User: The target is the cryptic phage CTXphi transcriptional repressor RstR, and the binder is an antibody Fv with a heavy chain (HC) and a light chain (LC).
Target sequence: MFSSKIRDLRVERDLNQEEVANGIGVGKNTYLAYEKGTQSPKLETVEKLAKFYGVPIAELVSDSETNIDEKLKSKIRMIESLDEPEKESLFILMEALLMRSKSREIQKEFR
Starting Fv, HC then LC: VH: EVQLVESGGGLVQPGGSLRLSCAASGYTFNTGRINWVRQAPGKGLEWVGWISTRTGRTTYAADFKRRFTFSLDTSKSTAYLQMNSLRAEDTAVYYCAKANLESPYSEGTLDVWGQGTLVTVSS VL: DIQLTQSPSSLSASVGDRVTITCSASQDIDEALNWYQQKPGKAPKVLIYFADRLASGVPSRFSGSGSGTDFTLTISSLQPEDFATYYCQQSFNDPFTFGQGTKVEIK

Co-folded model of the target and the binder:
């Protein structure tokens, strides 16, 4: 599970919960909720955890548990199997599709 | 059976030094934190600090960090508390206790305690 | 540092009484509060962890409740072996801190 994985990584590194919370820019109570599995982090926070621990995002979400959007987990696994040129091509396609399917306000955010 | 046994207490004069031992058995010593807690006669519990038995990292309560030093001998599964510049107010029973790290629900619980060792600081 | 204040400091009770002890934290500590029992001449023993979870081997007459800043230990029917001093302890942040204790005495 994601909650036990992030806890195992923290305990492995002999860190307090507050230290991880500070390292990823969240409150101590919020981080504790992630370890308890009572609150799921956004993808941005998962990325910060992966960077903080020095592990790939896939390690945090592999053998996926229900705490993270299953659709998102599936896409991450698919993307990670691509080589760098394939990932670059995917990103360009995603931008084009988002421009077509989203409002003008959303398109402005991709500047 | 998980056990902690303190030793090394005794009578010491003010300004003196004493080293306490906390011998651990019945679990994998290098996976946790050993806390030190003291209790003056007729008084409550006071947290002194902890040492990580895996990394040697230490944390001390502010009142102790200049005079008290934690250390380990991992080959003997033993934690030590070196006390220097002892004062009368350091007279207490000193306990070592194992912090639980098994889950976010039990983390920081002191689930195994030794029997304590008495330190008396007196002329 | 997080201060814990217990109430009362002492109480007298009879076997069979319902006993309630409170612990107030100086800041929000979520549910990271533990309760210990200490008998004279003995080391403390954990009763309750994470506010309301009963430690292994502890009788079900002991219960805990609370979160945030206000916590309660309850003994539903006091037994002769329950006359002791009880301490709350927070494990939310270093330094760990204890309440001042509540002595439960025979009436």
């Amino acid at each position: 599970m994601f909650s036990s994985k992030i806890r195992d990584l923290r305990v492995e590194r002999d860190l307090n919960q507050e230290e991880v919370a500070n390292g990823i820019g969240v409150g101590k109570n919020t981080y504790l909720a992630y370890e308890k599995g009572t609150q799921s982090p956004k993808l941005e926070t998962v990325e910060k955890l992966a960077k903080f621990y020095g592990v790939p995002i896939a390690e945090l979400v592999s053998d996926s548990e229900t705490n993270i959007d299953e659709k998102l987990k599936s896409k991450i696994r698919m993307i990670e199997s691509l080589d760098e040129p394939e990932k670059e091509s995917l990103f360009i396609l995603m931008e084009a599709l988002l421009m077509r399917s989203k409002s003008r306000e959303i398109q402005k955010e991709f500047r | 059976e998980v056990q902690l046994v303190e030793s090394g207490g005794g009578l010491v004069q003010p300004g003196g030094s004493l080293r306490l031992s906390c011998a651990a058995s019945g679990y994998t010593f290098n996976t946790g934190r050993i806390n030190w807690v003291r209790q003056a006669p007729g008084k409550g519990l006071e947290w002194v600090g902890w040492i990580s038995t895996r990394t040697g990292r230490t944390t001390y309560a502010a009142d102790f960090k200049r005079r008290f030093t934690f250390s380990l001998d991992t080959s003997k599964s033993t934690a030590y508390l070196q006390m220097n510049s002892l004062r009368a107010e350091d007279t207490a029973v000193y306990y070592c206790a194992k912090a639980n790290l098994e889950s976010p629900y039990s983390e920081g619980t002191l689930d195994v305690w030794g029997q304590g060792t008495l330190v008396t600081v007196s002329s | 540092d997080i201060q814990l204040t217990q109430s009362p400091s002492s109480l007298s009770a009879s076997v069979g009484d319902r006993v309630t002890i409170t612990c107030s934290a100086s800041q929000d500590i979520d549910e990271a509060l533990n309760w210990y029992q200490q008998k004279p001449g003995k080391a403390p023993k954990v009763l309750i962890y994470f506010a309301d979870r009963l430690a292994s081997g502890v009788p079900s007459r002991f219960s805990g409740s609370g979160s945030g800043t206000d916590f309660t230990l309850t003994i539903s029917s006091l037994q002769p072996e329950d006359f002791a001093t009880y301490y709350c302890q927070q494990s939310f942040n270093d330094p760990f801190t204890f309440g001042q204790g509540t002595k439960v005495e025979i009436k």
What is this target, and where does the antibody sit on it?

Expert: RstR is a repressor from CTXphi, the phage that carries the cholera toxin genes. The modelled site combines helices with a short loop, target Asp14 to Asn16. It is crowded with charge: Arg7, Arg10, Arg13, Lys28 and Lys36 are basic, while Glu12, Asp14, Glu18, Glu19 and Glu35 are acidic. Leu32 offers a small greasy patch. HC covers the loop with CDR-H1 and CDR-H2 and reaches Arg7, Arg10 and Lys36 with CDR-H3; LC lies over Lys28, Asn29, Leu32 and Lys36. Antibody residues are numbered straight along each chain. All structures and binding effects discussed here are computed; no experiment stands behind them.

User: Start with CDR-H2. HC Arg54 hydrogen-bonds to the backbone of target Val11 and Glu12 and lies against Glu12. Does R54D confer improved recognition of the target?

Expert: No, recognition is predicted to worsen by a large margin, so the parent is unchanged. The model finds no dependable placement for the variant, which leaves no new contacts to read. A likely reason is charge: the mutation swaps a basic side chain for an acidic one beside target Glu12, where repulsion is expected.

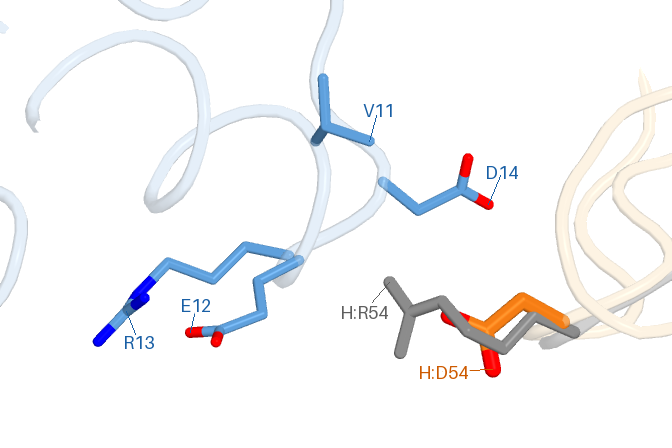
HC R54D laid onto the parent's pose, with the old side chain in gray, the new one in orange and target Val11, Glu12, Arg13 and Asp14 in blue. Only one of the repeated predictions is pictured each time, with dashes for its possible hydrogen bonds; a bond that most other predictions lack is treated as absent in the text.

User: Now CDR-L3. LC Phe92 packs against target Lys28 and Asn29, and its backbone hydrogen-bonds to Lys28. State whether F92N is favourable or unfavourable for binding.

Expert: Unfavourable, by a plain margin in the predictions; the parent keeps Phe92. Asn92 still touches Lys28 and hydrogen-bonds to it, but contact with Asn29 goes. Nearby, LC Asp30 no longer packs on Leu32, and LC Asn93 loses its hydrogen bond to Lys28. The smaller, polar side chain probably cannot replace the broad aromatic surface.

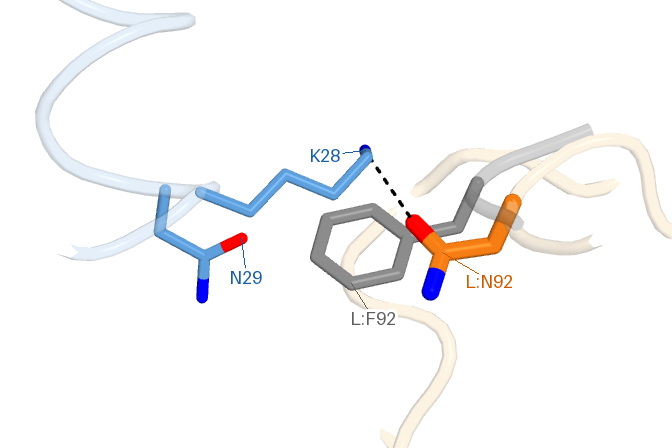
LC F92N beside target Lys28 and Asn29.

User: HC Trp50 is at the base of CDR-H2 and only grazes target Asn16. For binding to the target, is the W50M variant an upgrade or a downgrade?

Expert: A downgrade, and a large one by prediction. The parent stays. With Met50 the model no longer commits to a way of docking. So slight a contact with Asn16 does not explain so big an effect. Tryptophan's bulk may help support the neighbouring loops, but the contacts cannot confirm that.

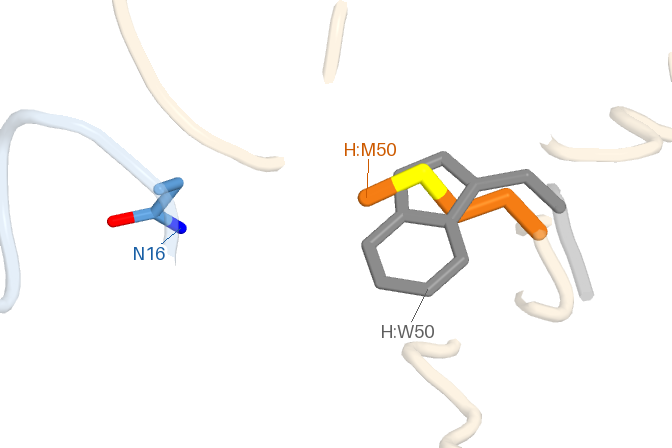
HC W50M near target Asn16.

User: HC Ser52, also in CDR-H2, hydrogen-bonds to target Asp14. Does S52Y favour binding or disfavour it?

Expert: It disfavours binding strongly, according to the model, and the parent retains Ser52. No trustworthy arrangement emerges for the variant, so its contacts are unknown. Size is the probable problem: tyrosine is far bulkier than serine, and this position lies close to the target loop.

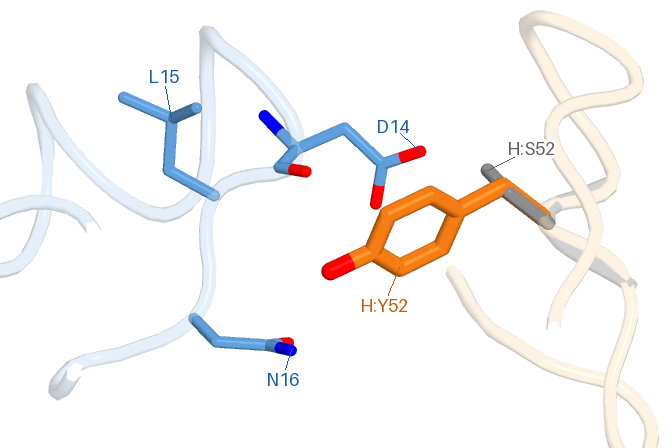
HC S52Y laid onto the parent's pose, with target Asp14, Leu15 and Asn16.

User: In CDR-H3, HC Tyr105 packs on target Lys36 and hydrogen-bonds to its backbone. Does Y105P improve recognition?

Expert: No, recognition is predicted to worsen, plainly though not drastically, and the parent carries on as before. Pro105 keeps no lasting contact with the target. The backbone hydrogen bonds from HC Leu101 and Ser103 to Arg7 also vanish, as does the packing of HC Arg54 on Glu12. Proline restricts the backbone, so the mutation may disturb the whole loop as well as remove the aromatic ring.

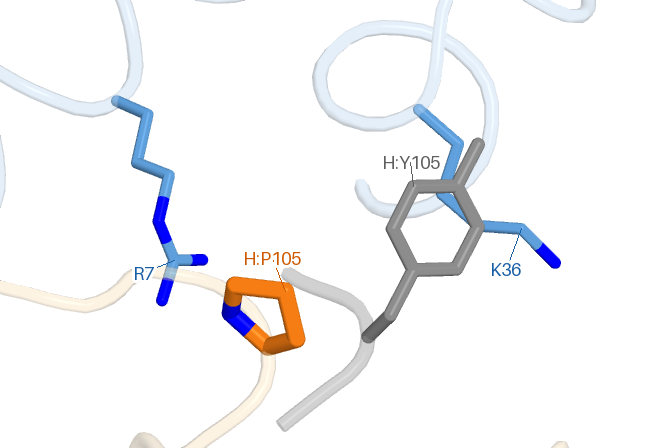
HC Y105P beside target Arg7 and Lys36.

User: HC Arg33 in CDR-H1 forms a salt bridge with target Asp14, and hydrogen-bonds to Asp14's backbone and to Asn16. Is R33I favourable or unfavourable?

Expert: Unfavourable, with a large predicted loss; Arg33 remains in the parent. The variant yields no pose worth trusting. Isoleucine has neither charge nor hydrogen-bonding groups in its side chain, so it cannot make any of the three interactions that arginine makes here. That probably leaves the acidic Asp14 without a partner at this position.

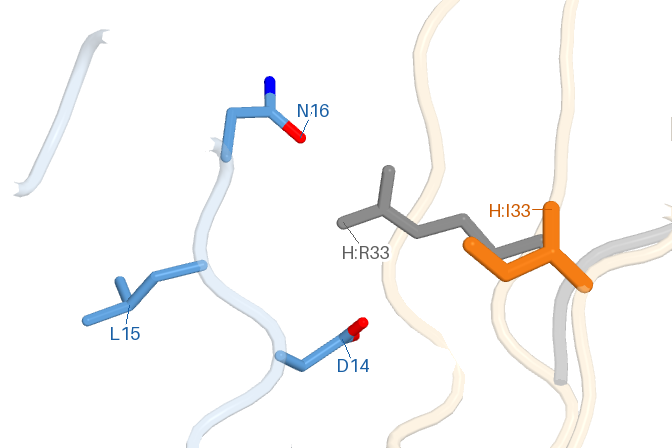
HC R33I laid onto the parent's pose, with target Asp14, Leu15 and Asn16.

User: Back to HC Arg54, this time as R54H. Is that variant an upgrade or a downgrade?

Expert: Neither; the model sees a sideways move, and the parent keeps arginine. His54 merely brushes target Glu12, and arginine's hydrogen bonds to the backbone of Val11 and Glu12 are gone. Those contacts therefore look dispensable in the predictions. Taken with R54D, this suggests that avoiding an acid here matters more than keeping arginine's particular contacts.

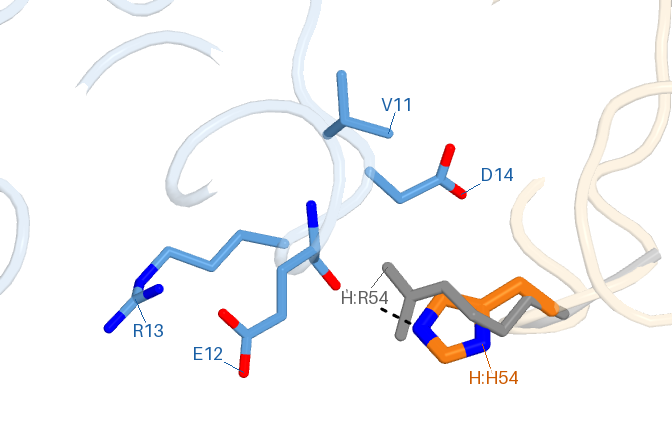
HC R54H near target Val11, Glu12, Arg13 and Asp14.

User: LC Ser91 is in CDR-L3 but has no lasting contact with the target. Does S91P favour binding or disfavour it?

Expert: It favours binding, by a plain predicted margin, so S91P joins the parent. Pro91 does not touch the target either, and the only listed change is a loss: LC Phe92 stops packing on Asn29. The contacts do not explain the gain. Proline might steady the loop, but that is only a possibility.

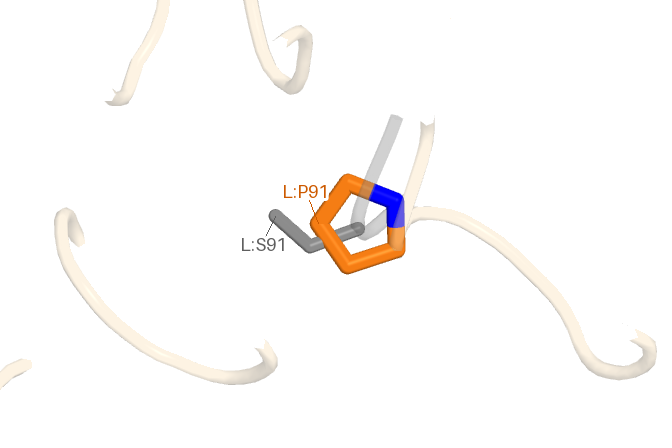
LC S91P, with no target residue close enough to be drawn.

User: With S91P in the parent, consider HC Arg57 in CDR-H2. It forms a salt bridge with target Glu19 and hydrogen-bonds to the backbone of Asp14. Does R57T confer improved recognition?

Expert: No, recognition is predicted to worsen greatly, and the parent is left as it was. The model cannot place the variant with any confidence. Threonine is short and uncharged, so it cannot supply the positive charge that arginine presents to Glu19, a probable source of the loss.

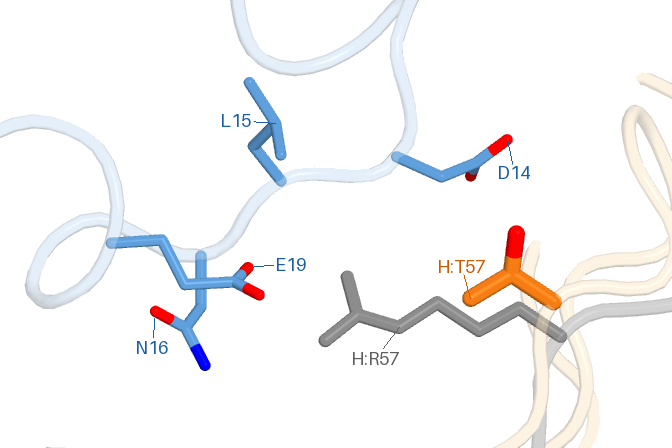
HC R57T near target Asp14, Leu15, Asn16 and Glu19.

User: Two residues earlier, HC Thr55 hydrogen-bonds to target Asp14 and packs on it. State whether T55N is favourable or unfavourable.

Expert: Unfavourable, with a plain predicted loss; the parent holds on to Thr55. Asn55 makes only fleeting contact with Arg13 and Asp14, and HC Arg54 loses its hydrogen bond to the backbone of Glu12. Both side chains are polar, so polarity alone is not the issue. The slightly larger asparagine may simply fit less well against Asp14.

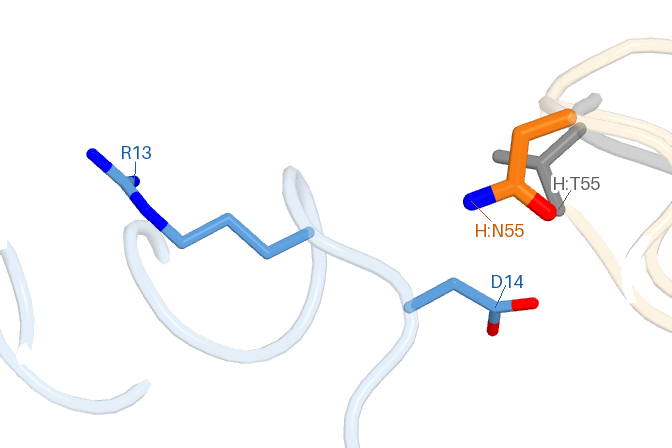
HC T55N beside target Arg13 and Asp14.

User: HC Pro104, in CDR-H3, packs on target Arg7, Glu35 and Lys36. Is P104I an upgrade or a downgrade for binding?

Expert: An upgrade, plainly so in the predictions, and the parent now carries P104I alongside S91P. Ile104 keeps its packing on Arg7 and Glu35 but exchanges Lys36 for Leu32. The swap has costs: HC Tyr105 no longer packs on Lys36, nor LC Phe50 on Leu32. Greasy contact between isoleucine and Leu32 is a reasonable explanation for the gain.

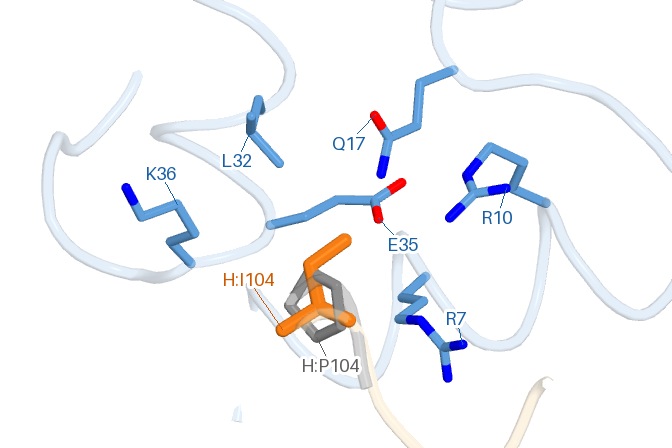
HC P104I among target Arg7, Arg10, Gln17, Leu32, Glu35 and Lys36.

User: In this parent, LC Phe50 of CDR-L2 packs on target Lys36. Does F50N favour or disfavour binding?

Expert: Neither, it seems: the predicted effect is about nil, and the parent keeps phenylalanine. Asn50 has no stable contact with the target, yet HC Tyr105 regains its packing on Lys36. That recovered contact may offset the lost one, which would make the aromatic ring at LC 50 replaceable.

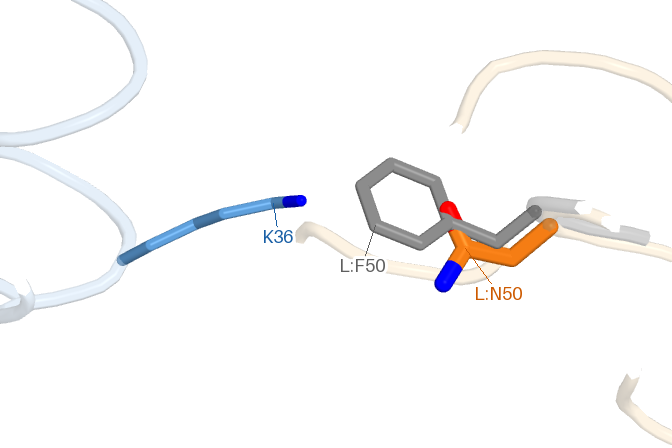
LC F50N near target Lys36.

User: LC Asn93 in CDR-L3 hydrogen-bonds to target Lys28. Does N93S improve recognition?

Expert: No; recognition is predicted to be unaffected, and the parent does not change. Ser93 sits lightly against Glu18 and Lys28 without the former hydrogen bond. The shorter polar side chain appears to be tolerated, so that single bond probably contributes little here.

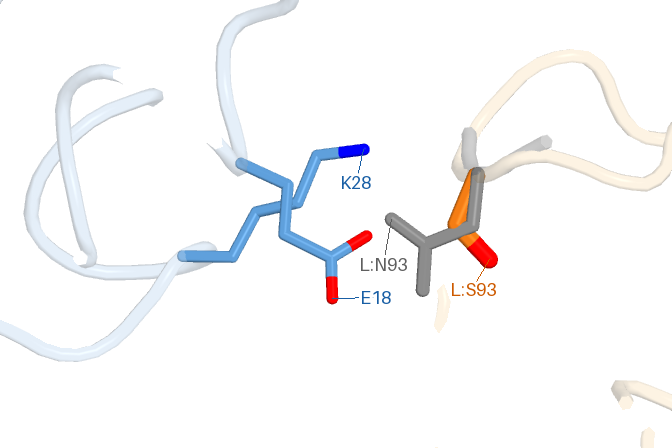
LC N93S beside target Glu18 and Lys28.

User: HC Glu107 of CDR-H3 forms salt bridges with target Arg7 and Arg10, although it also lies near the acidic Glu35. Is E107P favourable or unfavourable?

Expert: Unfavourable, and the predicted loss is large, so Glu107 stays in the parent. No reliable complex comes out of the modelling. Proline carries no charge to pair with the two arginines, which probably matters more than relief from the nearby Glu35. Its effect on the loop's backbone could also contribute.

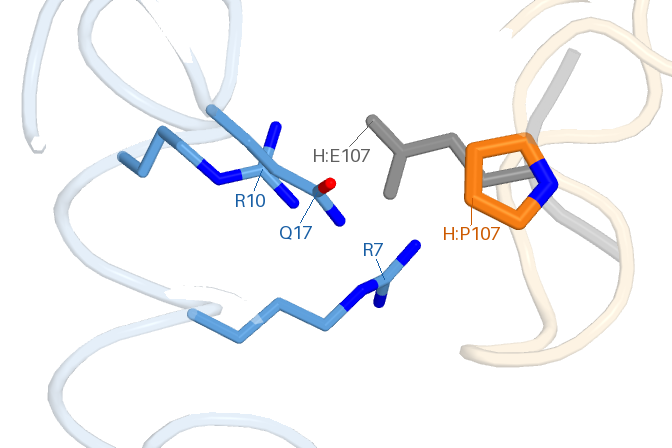
HC E107P laid onto the parent's pose, with target Arg7, Arg10 and Gln17.

User: HC Ser103, in the same loop, reaches target Arg7 through a backbone hydrogen bond. For binding, is S103M an upgrade or a downgrade?

Expert: A downgrade, again a large one in the predictions; the parent is retained. Met103 has only marginal contact with Arg7, the backbone hydrogen bond disappears, and HC Glu107 loses its salt bridge to that same arginine. The longer methionine side chain probably pushes the loop away from its earlier position.

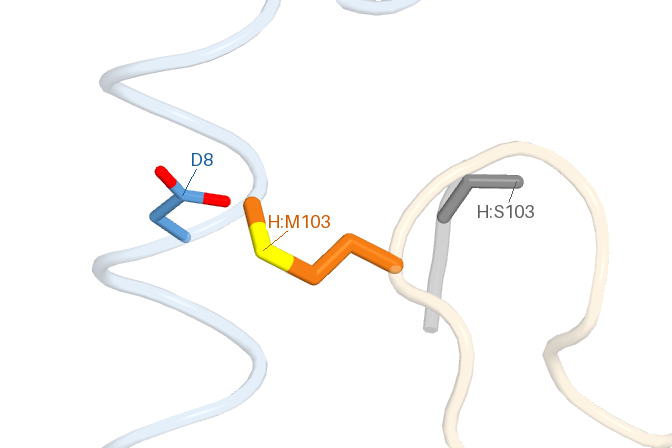
HC S103M, with the parent binder laid onto the variant's pose and target Asp8 drawn.

User: Return to HC Arg57, now as R57Y. Does that favour binding or disfavour it?

Expert: It disfavours binding, with a large loss expected, and the parent still has Arg57. Tyr57 does pack on target Asp14, but the salt bridge with Glu19 is gone. HC Arg33 loses its hydrogen bonds to Asp14's backbone and to Asn16, and HC Thr55 stops packing on Asp14. As with R57T, the missing positive charge is the likeliest common cause; added bulk does not make up for it.

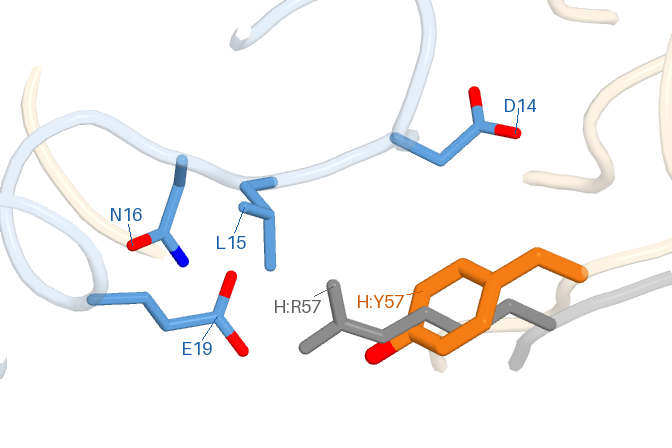
HC R57Y near target Asp14, Leu15, Asn16 and Glu19.

User: And LC Phe50 as F50P: does recognition of the target improve?

Expert: No, recognition is predicted to worsen by a plain margin, and the parent stands. Pro50, like Asn50 before it, has no steady contact with the target. Losing the packing on Lys36 therefore cannot be the whole story, since F50N does the same at no predicted cost. Proline's constraint on the backbone may be what hurts.

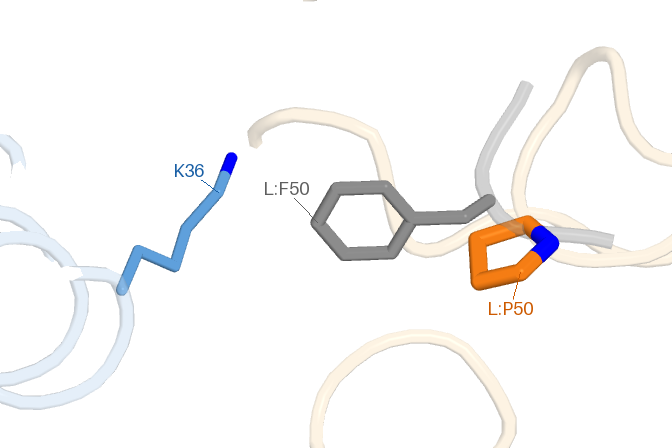
LC F50P near target Lys36.

User: Which design is best overall, and how does it compare with the start?

Expert: The best is the parent carrying LC S91P and HC P104I. It is predicted to bind far better than the starting Fv, though the modelled interface earns only moderate confidence.
Final Fv, HC then LC: VH: EVQLVESGGGLVQPGGSLRLSCAASGYTFNTGRINWVRQAPGKGLEWVGWISTRTGRTTYAADFKRRFTFSLDTSKSTAYLQMNSLRAEDTAVYYCAKANLESIYSEGTLDVWGQGTLVTVSS VL: DIQLTQSPSSLSASVGDRVTITCSASQDIDEALNWYQQKPGKAPKVLIYFADRLASGVPSRFSGSGSGTDFTLTISSLQPEDFATYYCQQPFNDPFTFGQGTKVEIK

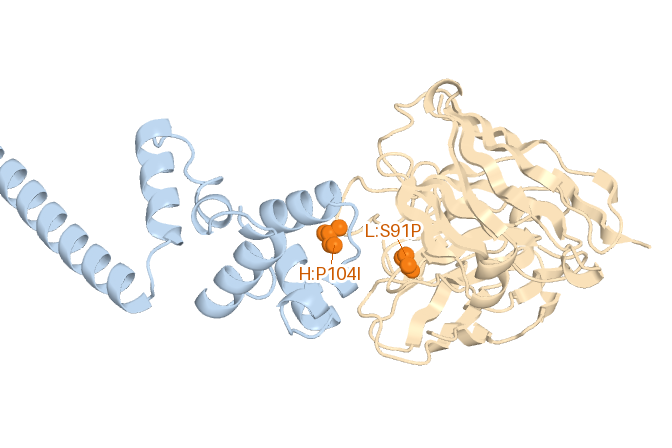
The whole final complex, with the target in pale blue, the binder in pale orange and the side chains of LC S91P and HC P104I as orange spheres.

User: What, then, does this target want from a binder?

Expert: The predictions favour matching its charges first. Around target Asp14 and Glu19, they favour arginine at HC 33 and HC 57; losing either is costly, and at HC 57 neither a small polar residue nor an aromatic one substitutes. Facing Arg7 and Arg10, they favour an acid at HC 107, where proline is the only alternative examined. HC 54 is more forgiving: arginine and histidine look equivalent, but an acid beside Glu12 should be avoided.

Close to the target, small residues do best where they already fit: serine at HC 52 and HC 103, and threonine at HC 55. Tyrosine, methionine and asparagine, respectively, are predicted to hurt there. Trp50 of HC is also worth keeping, even though its contacts do not show why.

On the greasier side, isoleucine at HC 104 suits the patch formed by Leu32 and its neighbours, and the predictions favour aromatic residues at HC 105 and LC 92 over the proline and asparagine tried there. LC 50 and LC 93 tolerate a polar replacement, so they are less critical.

Proline needs care. It is predicted to help at LC 91, for reasons the contacts leave open, but to hurt at HC 105, HC 107 and LC 50. In the first two of those, the loss of a useful side chain cannot be separated from the change to the backbone.